# Substitutions in a minibinder against ribosomal protein uL11

The target was the large ribosomal subunit protein uL11 of Opisthokonta.

Target sequence: MPPKFDPNEIKVVYLRCTGGEVGATSALAPKIGPLGLSPKKAGDDIAKATGDWKGLRITVKLTIQNRQAQIEVVPSASALIIKAFKEPPRDGKKQKNIKHSGNITFDEIIKVARQMRHQSLARELSGTIKEILGTAQSVGCNVDGRHPHDIIDDINSGAVECPAS

Starting binder sequence: DAERAYRLLARAIELAPDGLVFIGVKRPDKGGRRLVVAAVYVYDAYDNERRLSFREFIRYVEELERNQ

All structures and outcomes described here came from computation, not from measurement.

## Round 1. Phe22→Asp

In the starting design, the first reference, Phe22 of the binder's first strand lay against target Tyr14 and shared a backbone hydrogen bond with it. Phe22→Asp greatly weakened predicted binding. No reliable pose emerged, perhaps because aspartate removed the aromatic surface and put a charged, poor strand former where the two backbones paired.

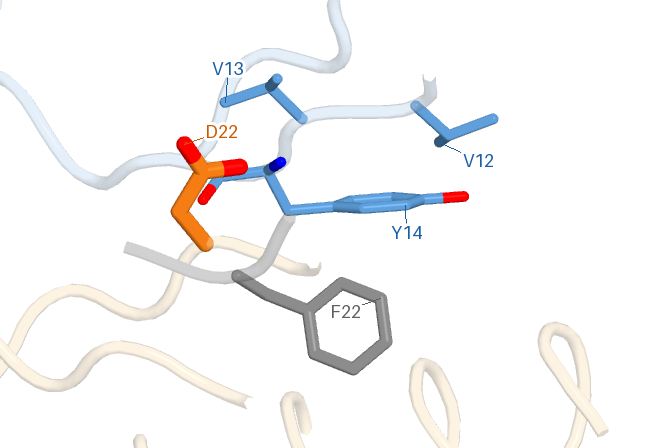
Phe22→Asp laid onto the reference pose, with the old side chain gray, the new one orange, and target Val12, Val13 and Tyr14 blue. Dashes in these pictures mark polar contacts in a single prediction; the text counts only contacts that most of the models share.

## Round 2. Val21→Gly

Val21, on the same binder strand, rested against target Lys31. With Val21→Gly in place, the binder was predicted to underperform the reference. It shifted, with glycine only grazing target Tyr14, while binder Leu9 left Tyr14 and binder Glu14 left target Ser76 and Ala77. A nonpolar, branched side chain probably helped hold the strand in position.

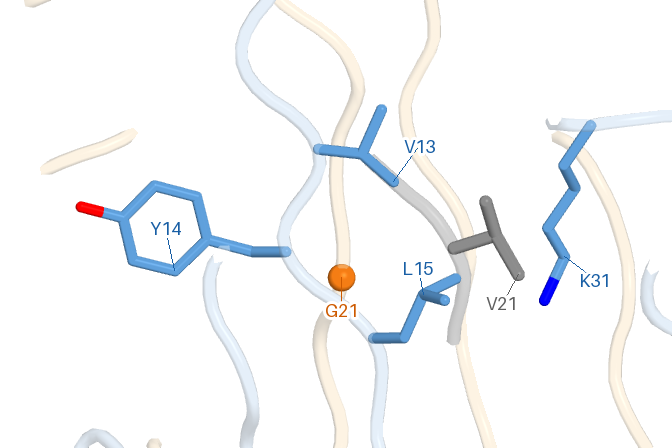
Val21→Gly with target Val13, Tyr14, Leu15 and Lys31.

## Round 3. Ile23→Leu

Further along the strand, binder Ile23 touched target Val13. Ile23→Leu made the modelled binder engage the target less well, and its placement became uncertain. Since the two residues are isomers, shape was the likely cause: isoleucine branches next to the backbone, which suits a strand and may have fitted this surface better.

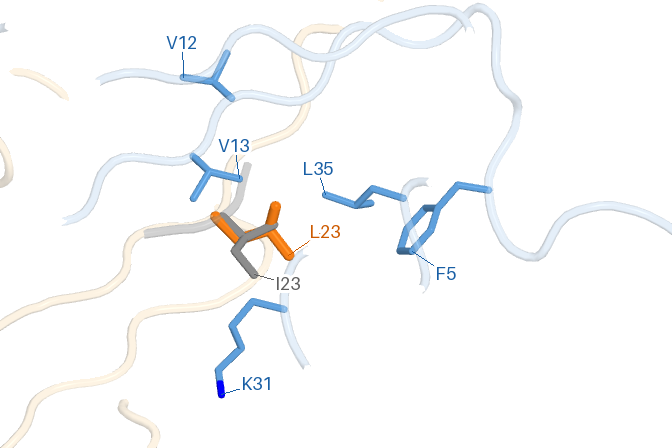
Ile23→Leu among target Phe5, Val12, Val13, Lys31 and Leu35.

## Round 4. Ala16→Met

Ala16, in the loop after the binder's first helix, hydrogen-bonded through its backbone to target Arg16. In the Ala16→Met mutant, predicted binding was diminished. The complex had no dependable geometry, but a longer side chain may have crowded the loop and disturbed that backbone contact.

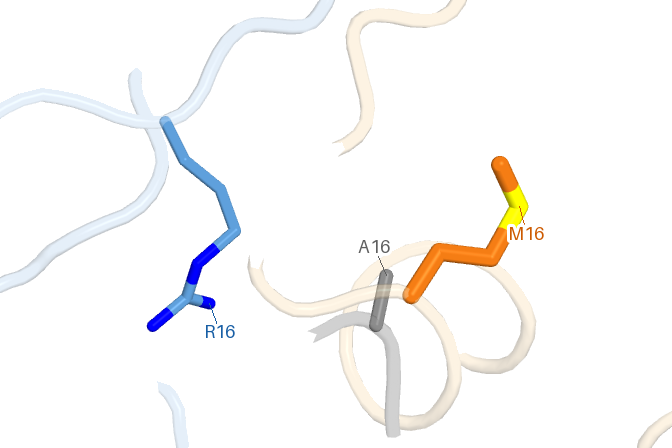
Ala16→Met beside target Arg16.

## Round 5. Ala16→Tyr

The same binder alanine, with its backbone bond to target Arg16, was next replaced by tyrosine. Relative to the reference, Ala16→Tyr seemed to strongly disfavor complex formation in the model. Again no pose could be trusted. That a rigid ring fared worse than flexible methionine suggested a site with little room.

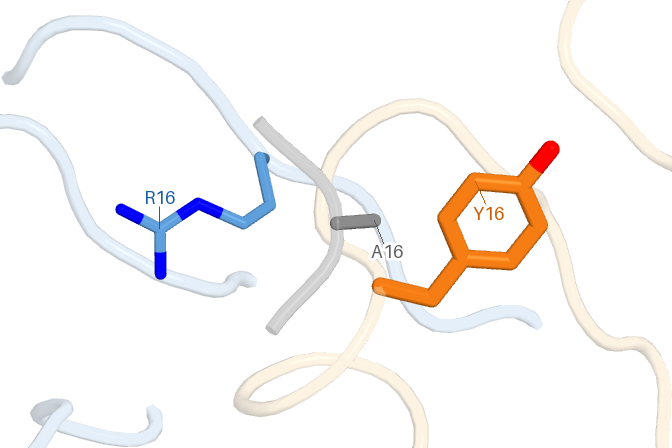
Ala16→Tyr beside target Arg16.

## Round 6. Glu14→Gly

Glu14, in the binder's first helix, touched target Ser76 and hydrogen-bonded to the backbone of target Ala77. The prediction placed Glu14→Gly far below the reference, without a well-defined pose. Glycine removed the side chain that made those contacts, and its flexibility may also have loosened the helix.

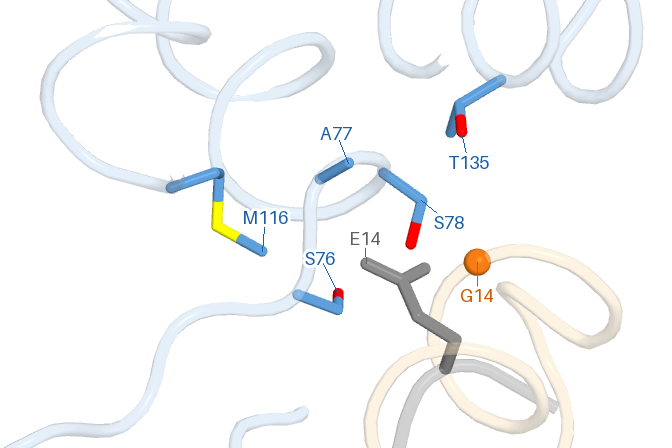
Glu14→Gly with target Ser76, Ala77, Ser78, Met116 and Thr135.

## Round 7. Lys30→Arg

Lys30 sat in a binder loop and had no consistent contact with the target. Lys30→Arg improved predicted binding, and the variant became the reference. Arginine found no lasting partner either, and binder Glu14 lost its packing against target Ser76, so the contacts did not explain the gain.

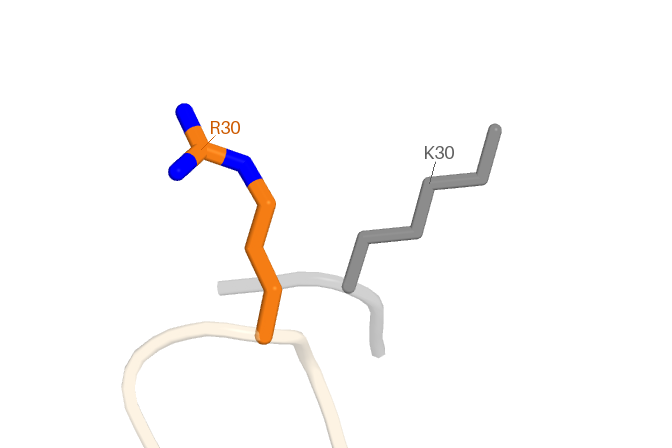
Lys30→Arg, with no target residue near enough to be drawn.

## Round 8. Val21→Thr

Binder Val21, which leaned on target Lys31, was exchanged for a residue of nearly the same shape. With Val21→Thr in place, the binder fell far short of the reference in the prediction and could not be reliably positioned. Threonine keeps the branch but trades a methyl for a hydroxyl. Together with the glycine result, this pointed to a need for nonpolar bulk.

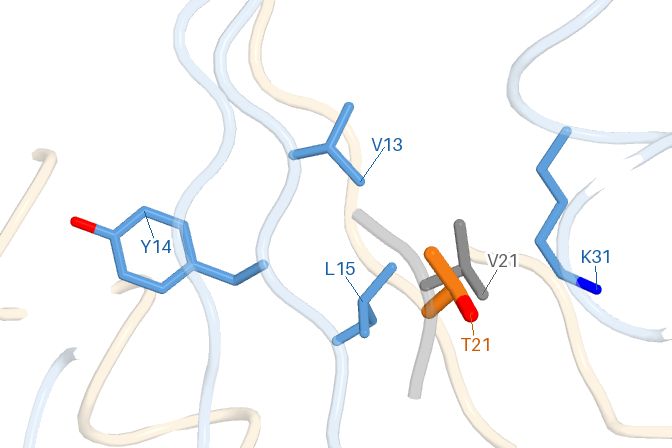
Val21→Thr with target Val13, Tyr14, Leu15 and Lys31.

## Round 9. Leu20→Tyr

Leu20, in the loop leading into the binder's first strand, formed a backbone-to-backbone hydrogen bond with target Arg16. Leu20→Tyr made the design a better predicted binder and was carried forward.

The tyrosine itself only brushed target Tyr14 and Leu15, but the binder settled differently. Its Tyr6 reached target Val12, its Ile13 met target Leu15, and its Asp18 formed a salt bridge with target Arg57. In exchange, binder Glu14 left target Ala77, and binder Phe22 no longer packed against target Tyr14. The benefit probably came from this repositioning more than from the ring's own contacts.

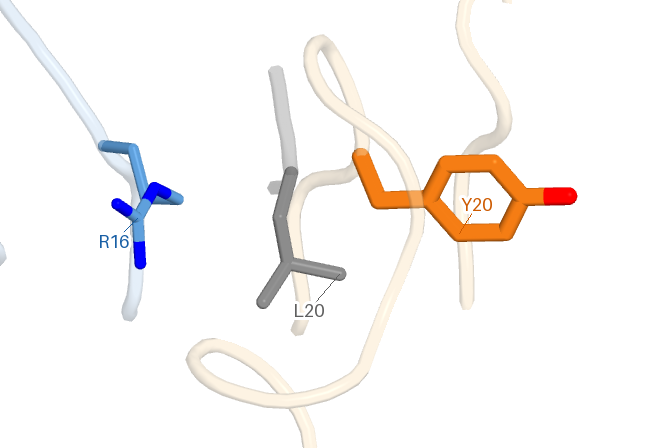
Leu20→Tyr near target Arg16.

## Round 10. Arg7→Lys

In the new reference, Arg7 of the binder's first helix lay against target Leu121. In the Arg7→Lys mutant, predicted binding was essentially preserved, and the reference stayed as it was. Lysine touched target Gln119 and Leu121, and binder Ile23 picked up target Lys31. One long, positive side chain apparently served as well as the other.

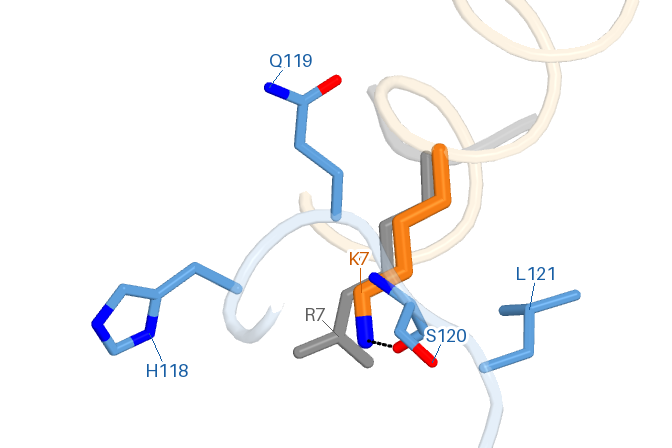
Arg7→Lys with target His118, Gln119, Ser120 and Leu121.

## Round 11. Gly24→Ala

Gly24, in the binder's first strand, paired its backbone with that of target Val12. Relative to the reference, Gly24→Ala appeared to favor the modelled complex, and it was kept. The backbone bond persisted, while binder Val21 gained target Ala27 and binder Ile23 gained target Lys31 and Leu35. Being less flexible than glycine, alanine may have steadied the strand and helped its neighbors pack.

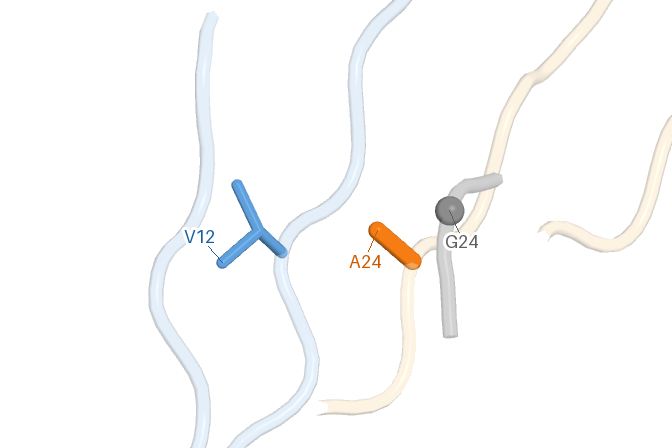
Gly24→Ala beside target Val12.

## Round 12. Arg7→Thr

Binder Arg7 now touched target Gln119 and hydrogen-bonded to the backbone of target His118. The calculation placed Arg7→Thr about level with the reference, and it was not adopted. Threonine kept the Gln119 contact without the hydrogen bond, which suggested that the bond contributed little.

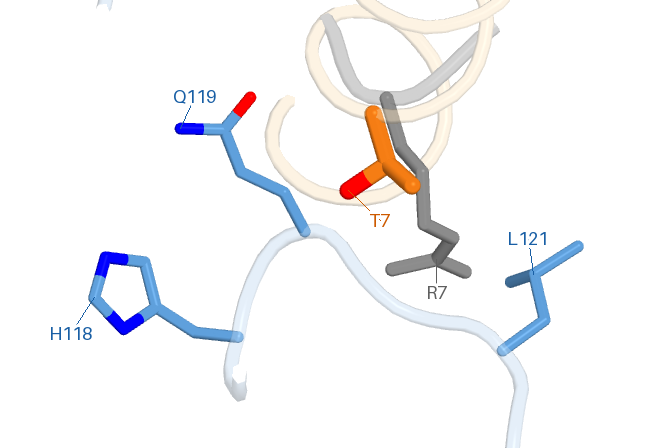
Arg7→Thr with target His118, Gln119 and Leu121.

## Round 13. Arg7→Tyr

An aromatic residue next replaced binder Arg7, the partner of target His118 and Gln119. Arg7→Tyr had no appreciable effect on predicted binding, so arginine remained. The ring lay against target Gln119 and Leu121. With lysine, threonine and tyrosine all tolerated, the position seemed to demand no particular charge or size.

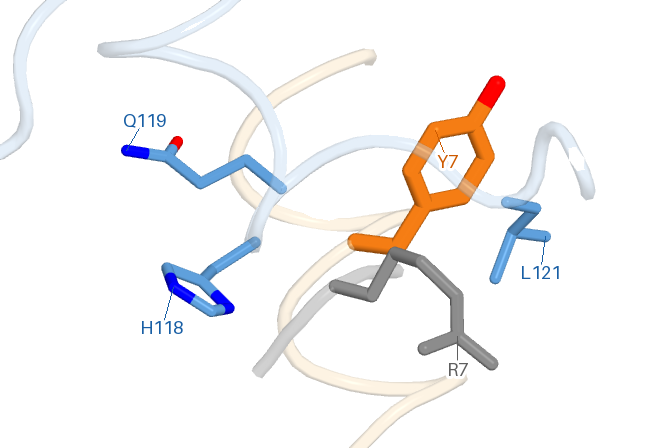
Arg7→Tyr with target His118, Gln119 and Leu121.

## Round 14. Arg27→Asn

Arg27, in the binder's first strand, lay alongside target Glu9 and formed a salt bridge with it. With Arg27→Asn in place, the binder was predicted to roughly match the reference, which was retained. Asparagine scarcely reached Glu9, and binder Arg7 lost its bond to target His118. The salt bridge was probably worth little, as is common when water competes for the charges.

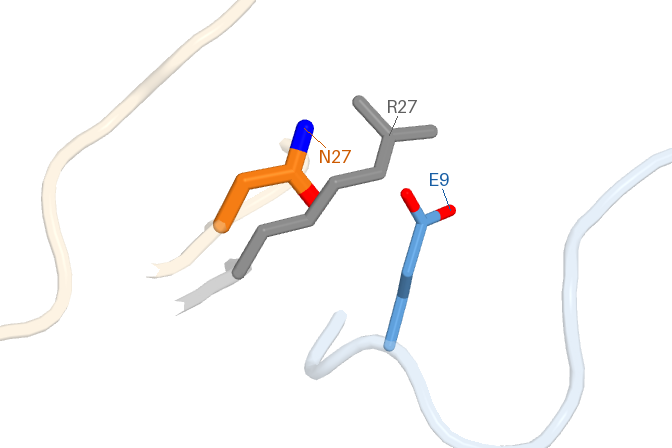
Arg27→Asn near target Glu9.

## Round 15. Leu9→Ser

Leu9, in the binder's first helix, packed against target Tyr14. Leu9→Ser made the design a poorer predicted binder. Serine still touched Tyr14, but the pose moved, bringing binder Tyr6, Pro17 and Tyr20 against target Tyr14, Arg16 and Leu15, respectively. The binder lost the salt bridge from Asp18 to target Arg57, the contact of Val21 with target Ala27, and the backbone bond from Phe22 to target Tyr14. Leucine's nonpolar bulk may have supported the orientation in which the strands paired best.

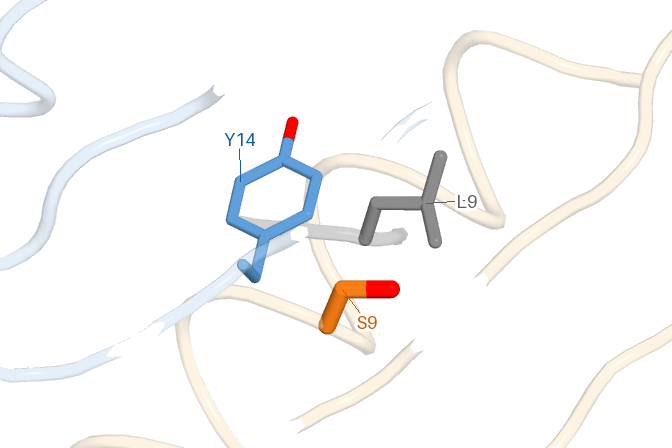
Leu9→Ser beside target Tyr14.

## Round 16. Pro17→Gln

In the reference, Pro17 occupied a binder loop with no persistent target contact. In the Pro17→Gln mutant, computed binding was about the same, and proline was kept. Glutamine likewise found no regular partner, and the loop did not appear to depend on proline's rigidity.

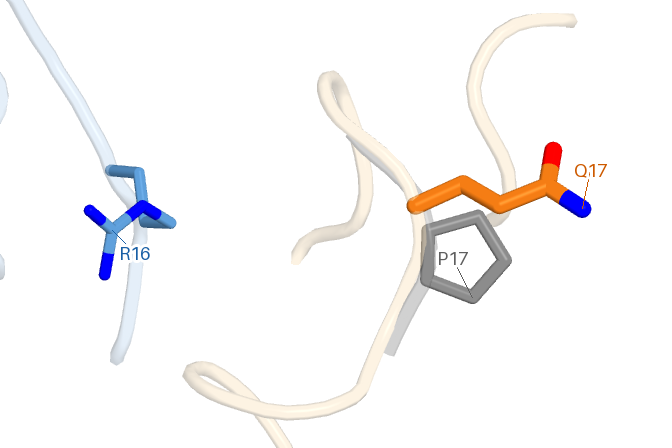
Pro17→Gln with target Arg16.

## Round 17. Glu49→Gln

Glu49, on the binder's third strand, formed a salt bridge with target Lys4 in the reference. Glu49→Gln seemed to leave predicted complex formation unaffected and was not carried forward. Both the glutamine and binder Tyr41 came to rest on target Pro3. Either this packing offset the lost charge pair, or the pair had mattered little.

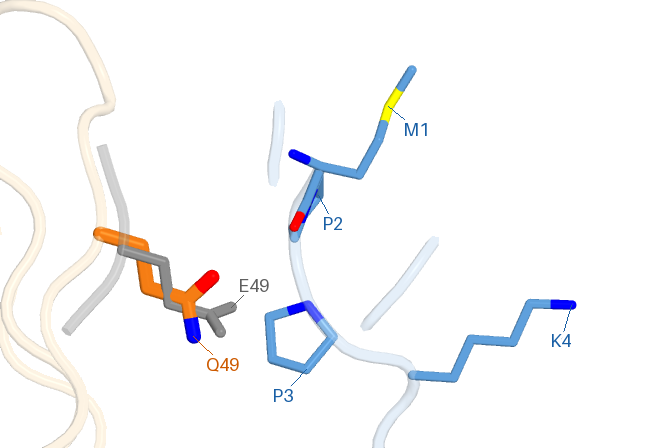
Glu49→Gln with target Met1, Pro2, Pro3 and Lys4.

## The final design and what the target favored

The best design combined Leu20→Tyr/Gly24→Ala/Lys30→Arg. It ranked far above the start in the predictions, with a confidently modelled interface.

Final binder sequence: DAERAYRLLARAIELAPDGYVFIAVKRPDRGGRRLVVAAVYVYDAYDNERRLSFREFIRYVEELERNQ

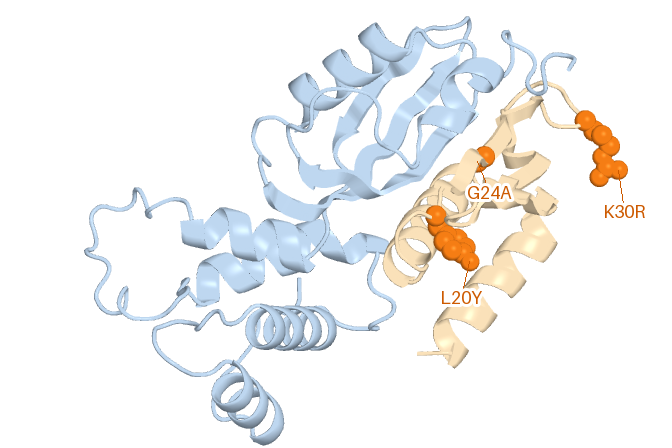
The final complex, with the target pale blue, the binder pale orange, and the side chains that differ from the start as orange spheres.

The predictions favored a binder strand paired with the target's own, joining the backbones of binder Phe22, Ala24 and Lys26 to target Tyr14, Val12 and Ile10. Nonpolar, branched side chains lined this strand: Val21 against target Leu15 and Ala27, Ile23 among target Phe5, Lys11, Val13, Lys31 and Leu35, and the untested Val25 against target Phe5 and Glu9. From the binder's helix, Leu9 and the untested Ile13 covered target Tyr14. Alanine was preferred to glycine at binder position 24, tyrosine to leucine at 20 and, for no evident reason, arginine to lysine at 30.

The predictions disfavored glycine or threonine at binder position 21, aspartate at 22, leucine at 23, serine at 9 and bulky residues at 16. Glycine at 14 was also costly in the starting design, although Glu14 lay outside the final interface. Binder positions 7, 17, 27 and 49 tolerated the substitutions tried. Overall, modelled binding appeared to depend more on backbone pairing and well-fitted nonpolar side chains than on either salt bridge that was directly tested.